The target is the HTH-type transcriptional regulator CynR, from Bacilli.

Target sequence: MELKHMIYFIEIVKTGSMTKASEKLYISQPTISKLLRDLEAELGMELFDRHKRQMVLTDAGKAFLQQAKEIVRLYENLPTEMNNLLGMKQGHIKIGLPPIMNVRLFIHTLGEFHESYPDISFELLESGSKRIEESIINDEVDVGITVLPTDTDTFHQFFLLEEQLKLLVPRSHKFADREKVSLIELKDDDFILFSEDFILNDRITEACKTAGFIPKVIAESSQWYFIEQMITASLGVSILPASIIDTLKEDVVSIEIADPSILWQLAIIWKKNSYTTFVTKEWLKFMQEQLMFKDGKK

Starting binder sequence: SRELEFLAKVIRTYDDLRSFFGDPNMPLRYGLINERGDMATVTMNSSGVRILYRLEGEPEREIRLTRDEFDEIARRL

All structures and outcomes described here are computed predictions, plausible but untested by experiment.

## Step 1: L17A

L17A, in the binder's first helix, ranks worse than the starting design, which serves as the first template. Alanine suits a helix but offers much less hydrophobic surface than leucine. Neither design can be placed reliably on the target, so no particular contact accounts for the decline.

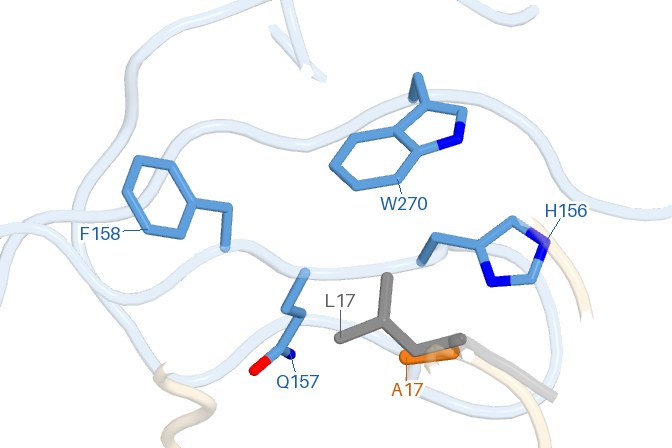
L17A is shown with the old side chain in gray, the new one in orange, and target residues His156, Gln157, Phe158 and Trp270 in blue. The close-ups each come from a single predicted structure, whose polar contacts are dashed; the description keeps to bonds found in a majority of the models.

## Step 2: L17G/F20K

The predicted effect of L17G/F20K is negative. Neighboring turns of the first helix give up hydrophobic side chains for a flexible glycine and a charged lysine. This may erode a nonpolar face or loosen the helix, but the binding geometry is uncertain both before and after.

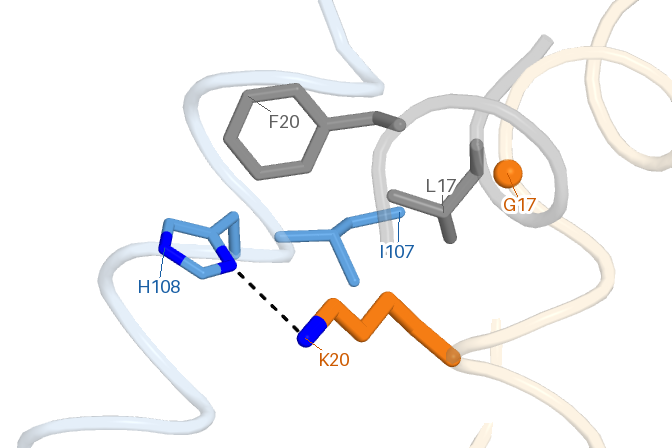
L17G/F20K is shown near target Ile107 and His108, with the old binder laid onto the new pose.

## Step 3: I11F/L32N

With I11F/L32N, predicted affinity falls. The binder gains an aromatic ring in its first helix and trades a leucine in its first strand for a polar amide. There is still no dependable arrangement of the complex from which to read a cause.

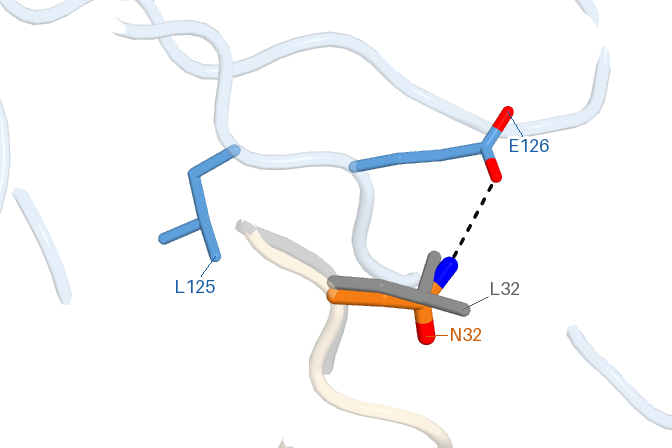
L32N is shown near target Leu125 and Glu126, with the old binder superimposed on the new pose.

## Step 4: G37P/M39R

G37P/M39R ranks worse, leaving the starting design as the template. Both mutations lie in the binder's second strand, where proline restricts the backbone and arginine replaces a nonpolar side chain with a charged one. Either could be responsible, and the binder's placement remains unresolved.

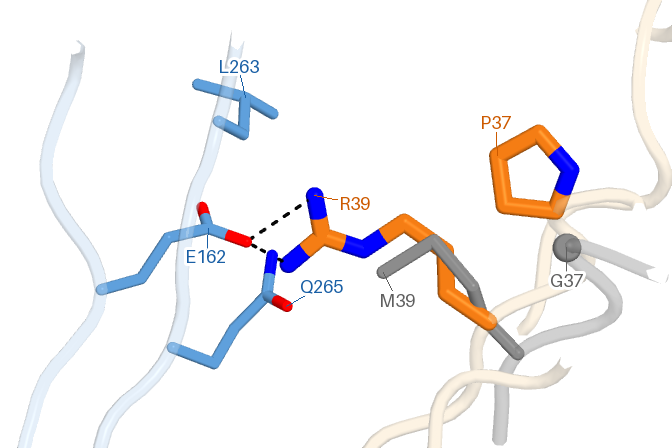
G37P/M39R is shown with target Glu162, Leu263 and Gln265.

## Step 5: L17F/I33V

Predicted affinity rises sharply with L17F/I33V, and this design becomes the template. The binder now takes up a well-defined position. Its Phe17, in the first helix, rests against target Gln157, Phe158, Trp270 and Gln288, while its Val33, in the first strand, meets target Leu148 and Gln265.

A phenyl ring offers a broad, flat surface that plausibly suits these aromatic neighbors better than leucine does. Valine keeps isoleucine's preference for strands in a smaller volume. Because the mutations arrive together, the gain belongs to the pair.

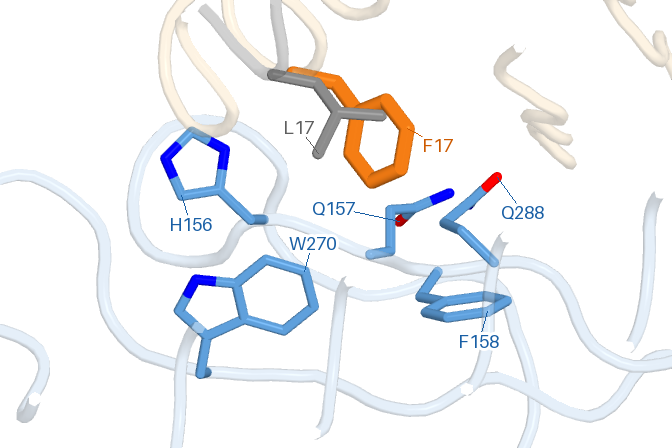
L17F is shown among target His156, Gln157, Phe158, Trp270 and Gln288.

## Step 6: T13N/D71E

T13N/D71E has a positive predicted effect, and both mutations enter the template. In the binder's first helix, Thr13 lies against target Thr152. Asn13 keeps that contact and adds a hydrogen bond to target Lys272, whose amino group is a natural partner for an amide oxygen.

Binder position 71, in the second helix, makes no lasting contact as either acid, and binder Thr43 loses its contact with target Met292. The new hydrogen bond is a possible source of the gain, although T13N is not tested alone.

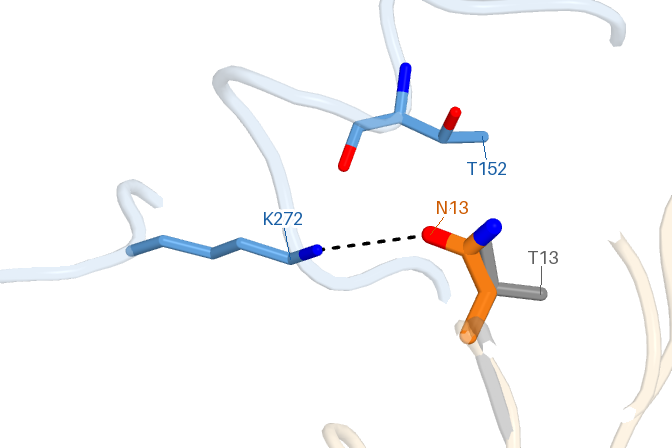
T13N is shown with target Thr152 and Lys272.

## Step 7: D16R/F17V

Predicted affinity is lower for D16R/F17V. In the template, binder Asp16 forms a salt bridge with target Lys272, and binder Phe17 occupies the aromatic patch. With the charge reversed and the ring removed, the binder adopts a different pose. Its Arg16 touches target Ile100 and sits near the like charge of target Arg104, while its Val17 meets target Ile100 and Ile107. These contacts appear to be a poor exchange for the old ones.

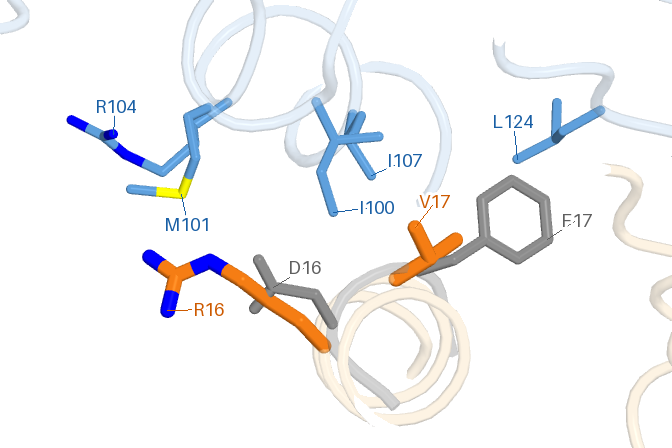
D16R/F17V is shown with target Ile100, Met101, Arg104, Ile107 and Leu124, with the old binder laid onto the new pose.

## Step 8: P27G

P27G ranks far worse than the template. Pro27, in the binder loop leading into the first strand, only grazes target Gln288 and Met292, and glycine retains a faint contact with the latter. Elsewhere, binder Asn13 stops packing against target Thr152, and binder Asp16 gains packing against target Lys272.

Such small shifts do not explain so large a decline. One inference is that proline's ring holds the loop in a useful shape, which flexible glycine cannot maintain.

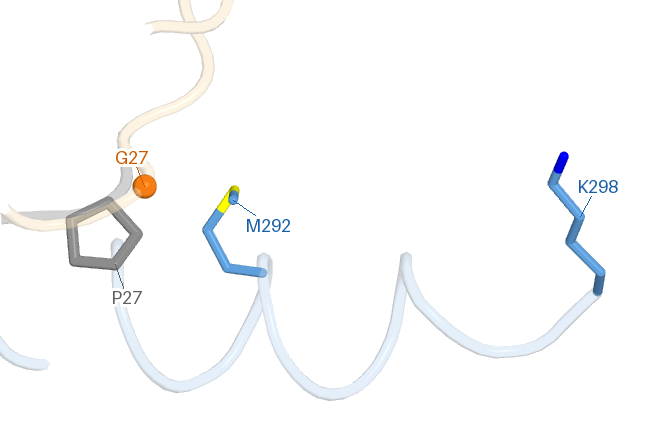
P27G is shown with target Met292 and Lys298.

## Step 9: F20L/R29P

The predicted effect of F20L/R29P is strongly negative. Binder Phe20, in the first helix, nestles among target His156, Trp270, Thr276, Lys281 and Leu284. Leucine packs only against Trp270, with a backbone hydrogen bond to Lys281.

In the first strand, binder Arg29 hydrogen-bonds to the backbone of target Phe159 and Leu160, lies against Phe159 and Met292, and forms a salt bridge with Asp295. Proline keeps just the Met292 contact and a backbone hydrogen bond to target Gln288, and it may distort the strand.

Binder Phe17 also loses target Gln157 and Phe158, and new contacts from binder Lys9, Phe21 and Val33 evidently fail to compensate.

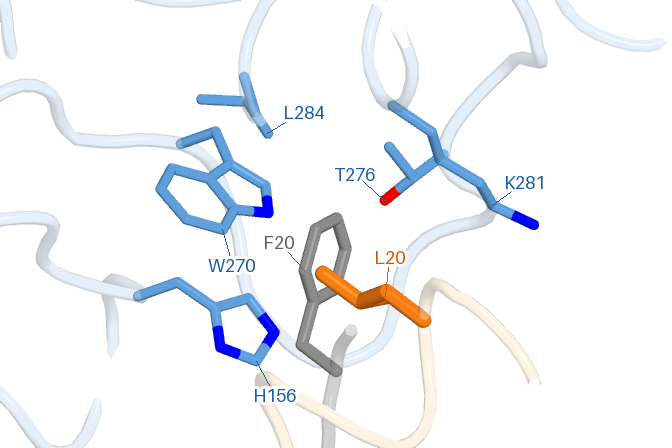
F20L is shown among target His156, Trp270, Thr276, Lys281 and Leu284.

## Step 10: R29H

R29H leaves predicted affinity essentially unchanged, and the template keeps arginine. Histidine preserves the backbone hydrogen bond to target Gln288 but gives up arginine's other interactions, including the salt bridge. Binder Phe21 also loses contact with Gln288.

The arginine side chain therefore seems to add less than its contacts suggest, perhaps because stripping water from charged groups offsets their attraction. By inference, the previous decline owes more to F20L or to proline's backbone than to these lost contacts.

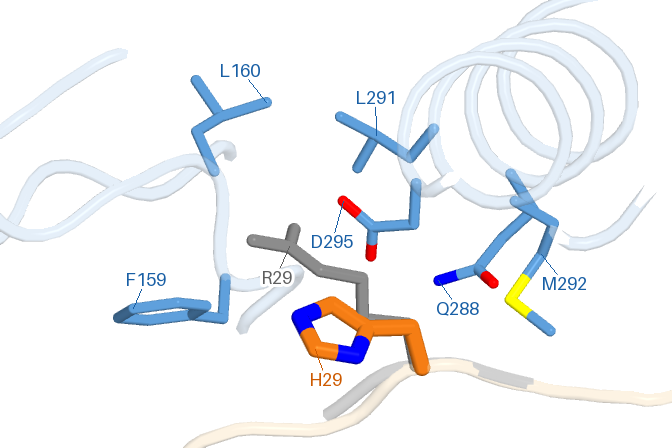
R29H is shown with target Phe159, Leu160, Gln288, Leu291, Met292 and Asp295.

## Step 11: V33F/N34I

V33F/N34I, in the binder's first strand, ranks worse. Val33 fits against target Leu148 and Gln265, whereas phenylalanine leaves both and merely brushes target Gln157. Binder position 34 skims target Pro149 with either side chain.

Among other shifts, binder Arg29 parts from target Phe159 and binder Phe21 from target Gln288. The ring may be too bulky for valine's site, though N34I could also contribute.

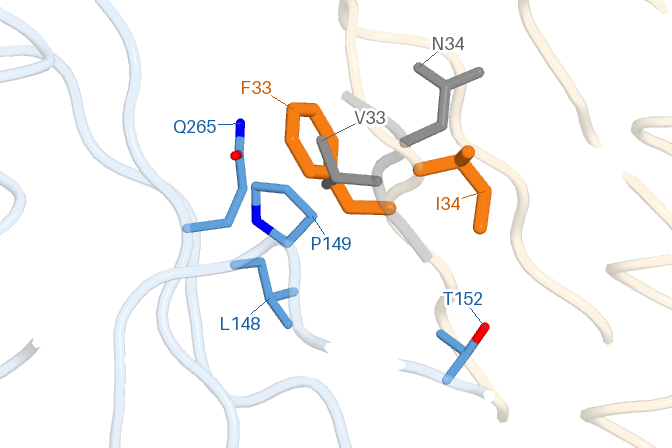
V33F/N34I is shown with target Leu148, Pro149, Thr152 and Gln265.

## Step 12: F20L/L28A

With F20L/L28A, predicted affinity falls steeply. The mutations remove the well-surrounded ring of binder Phe20 and shorten binder Leu28, a first-strand residue that leans on target Gln288. The variant no longer has a reliable position on the target. Both designs containing F20L fare badly, which suggests that the ring matters, but each carries a second mutation.

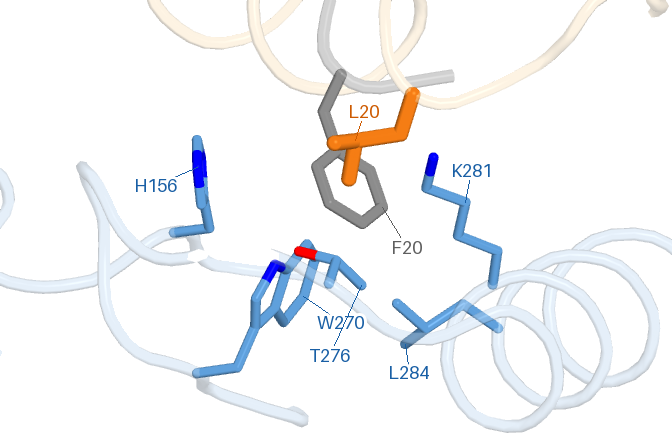
F20L is shown beside target His156, Trp270, Thr276, Lys281 and Leu284.

## Step 13: L32E

Predicted affinity is higher with L32E, which joins the template. Leu32, in the binder's first strand, makes only glancing contact with target Thr152 and Gln157. Glutamate settles against Thr152, and binder Asn13 switches from packing against that threonine to hydrogen bonding with it.

A long polar side chain may suit this polar spot better than a loosely engaged leucine. No salt bridge appears, so the contacts give the charge itself no clear role.

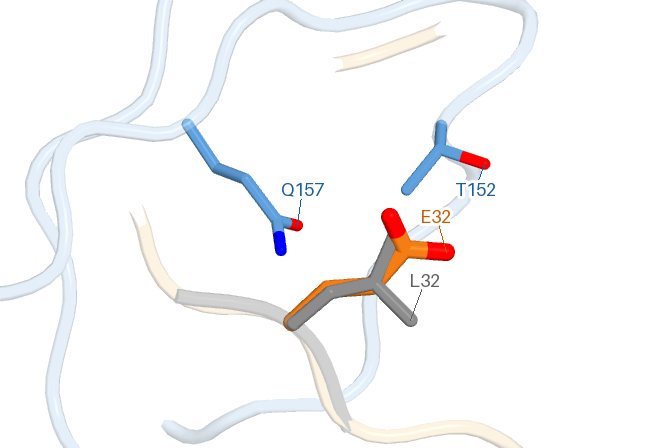
L32E is shown with target Thr152 and Gln157.

## Step 14: Y30Q

Y30Q has a large negative predicted effect. Tyr30, in the binder's first strand, lies against target Gln157, and with glutamine in its place the binder's position becomes uncertain. Glutamine can form hydrogen bonds but lacks a rigid aromatic face. The ring probably supports the contact, the binder's own fold, or both.

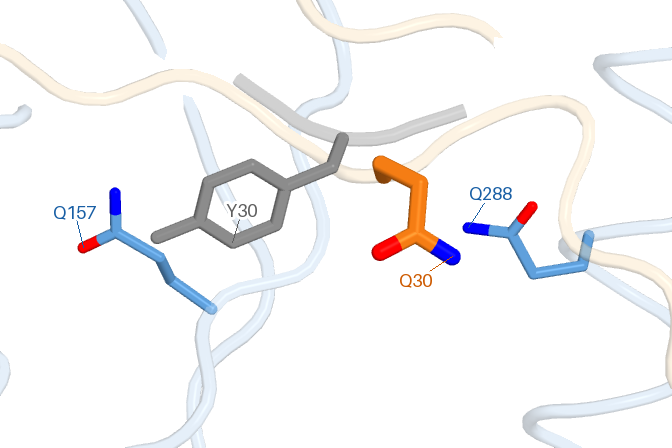
Y30Q is shown with target Gln157 and Gln288, with the variant laid onto the earlier design's pose.

## Step 15: F21L

F21L ranks worse and is not kept. Phe21, in the binder's first helix, spreads across Leu284, Lys285 and Gln288 on a target helix. Leucine only just reaches Lys285, and binder Phe17 loses its contact with target Gln157. The larger ring seems both to cover the target helix and to help seat its neighbor.

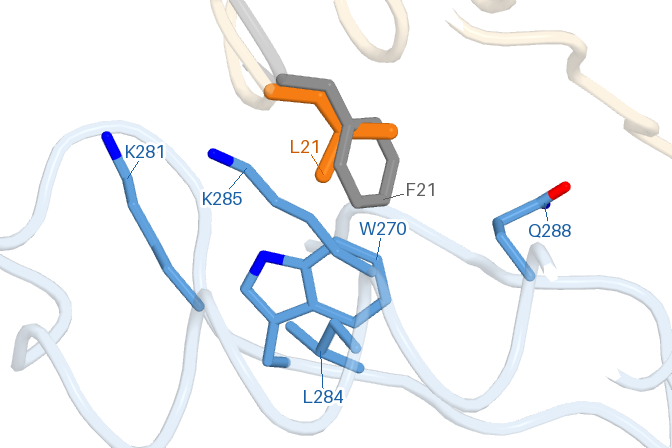
F21L is shown with target Trp270, Lys281, Leu284, Lys285 and Gln288.

## The final design

The best design is the template from step 13, carrying T13N/L17F/L32E/I33V/D71E. It ranks far better than the start, and its interface is predicted with confidence.

Final binder sequence: SRELEFLAKVIRNYDDFRSFFGDPNMPLRYGEVNERGDMATVTMNSSGVRILYRLEGEPEREIRLTRDEFEEIARRL

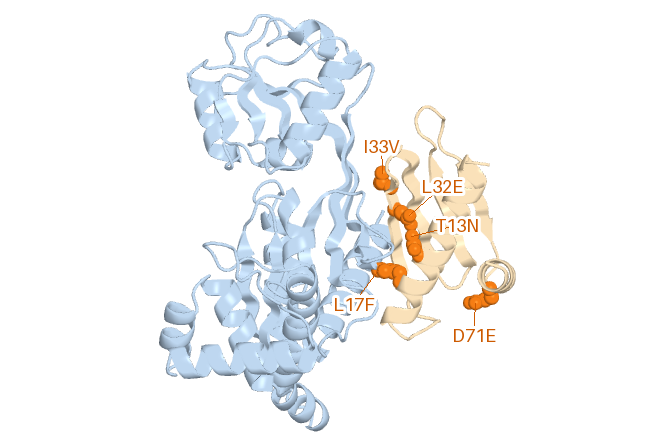
The whole final complex is shown with the target in pale blue, the binder in pale orange, and side chains that differ from the start as orange spheres.

## What the predictions favor

The predictions favor an aromatic face on the binder's first helix, with Phe17, Phe20 and Phe21 covering the target surface around Phe158, Trp270, Leu284 and Gln288. Polar partners border it: binder Asn13 hydrogen-bonds to target Thr152, and binder Asp16 pairs with target Lys272.

Along the binder's loop and first strand, they favor a rigid Pro27, an aromatic Tyr30 against target Gln157, a polar Glu32 beside target Thr152, and a compact Val33 against target Leu148 and Gln265. Binder position 29 accepts arginine or histidine. Binder Gly31 adds a backbone hydrogen bond to target Gln157, and binder Arg54 a salt bridge with target Glu162, though neither is varied.

The clearest changes to avoid in the binder are glycine at 27, glutamine at 30 and leucine at 21, each unfavorable alone. Paired mutations also argue, less directly, against smaller side chains at 17, 20 and 28, a positive charge at 16, proline at 29 and extra bulk at 33.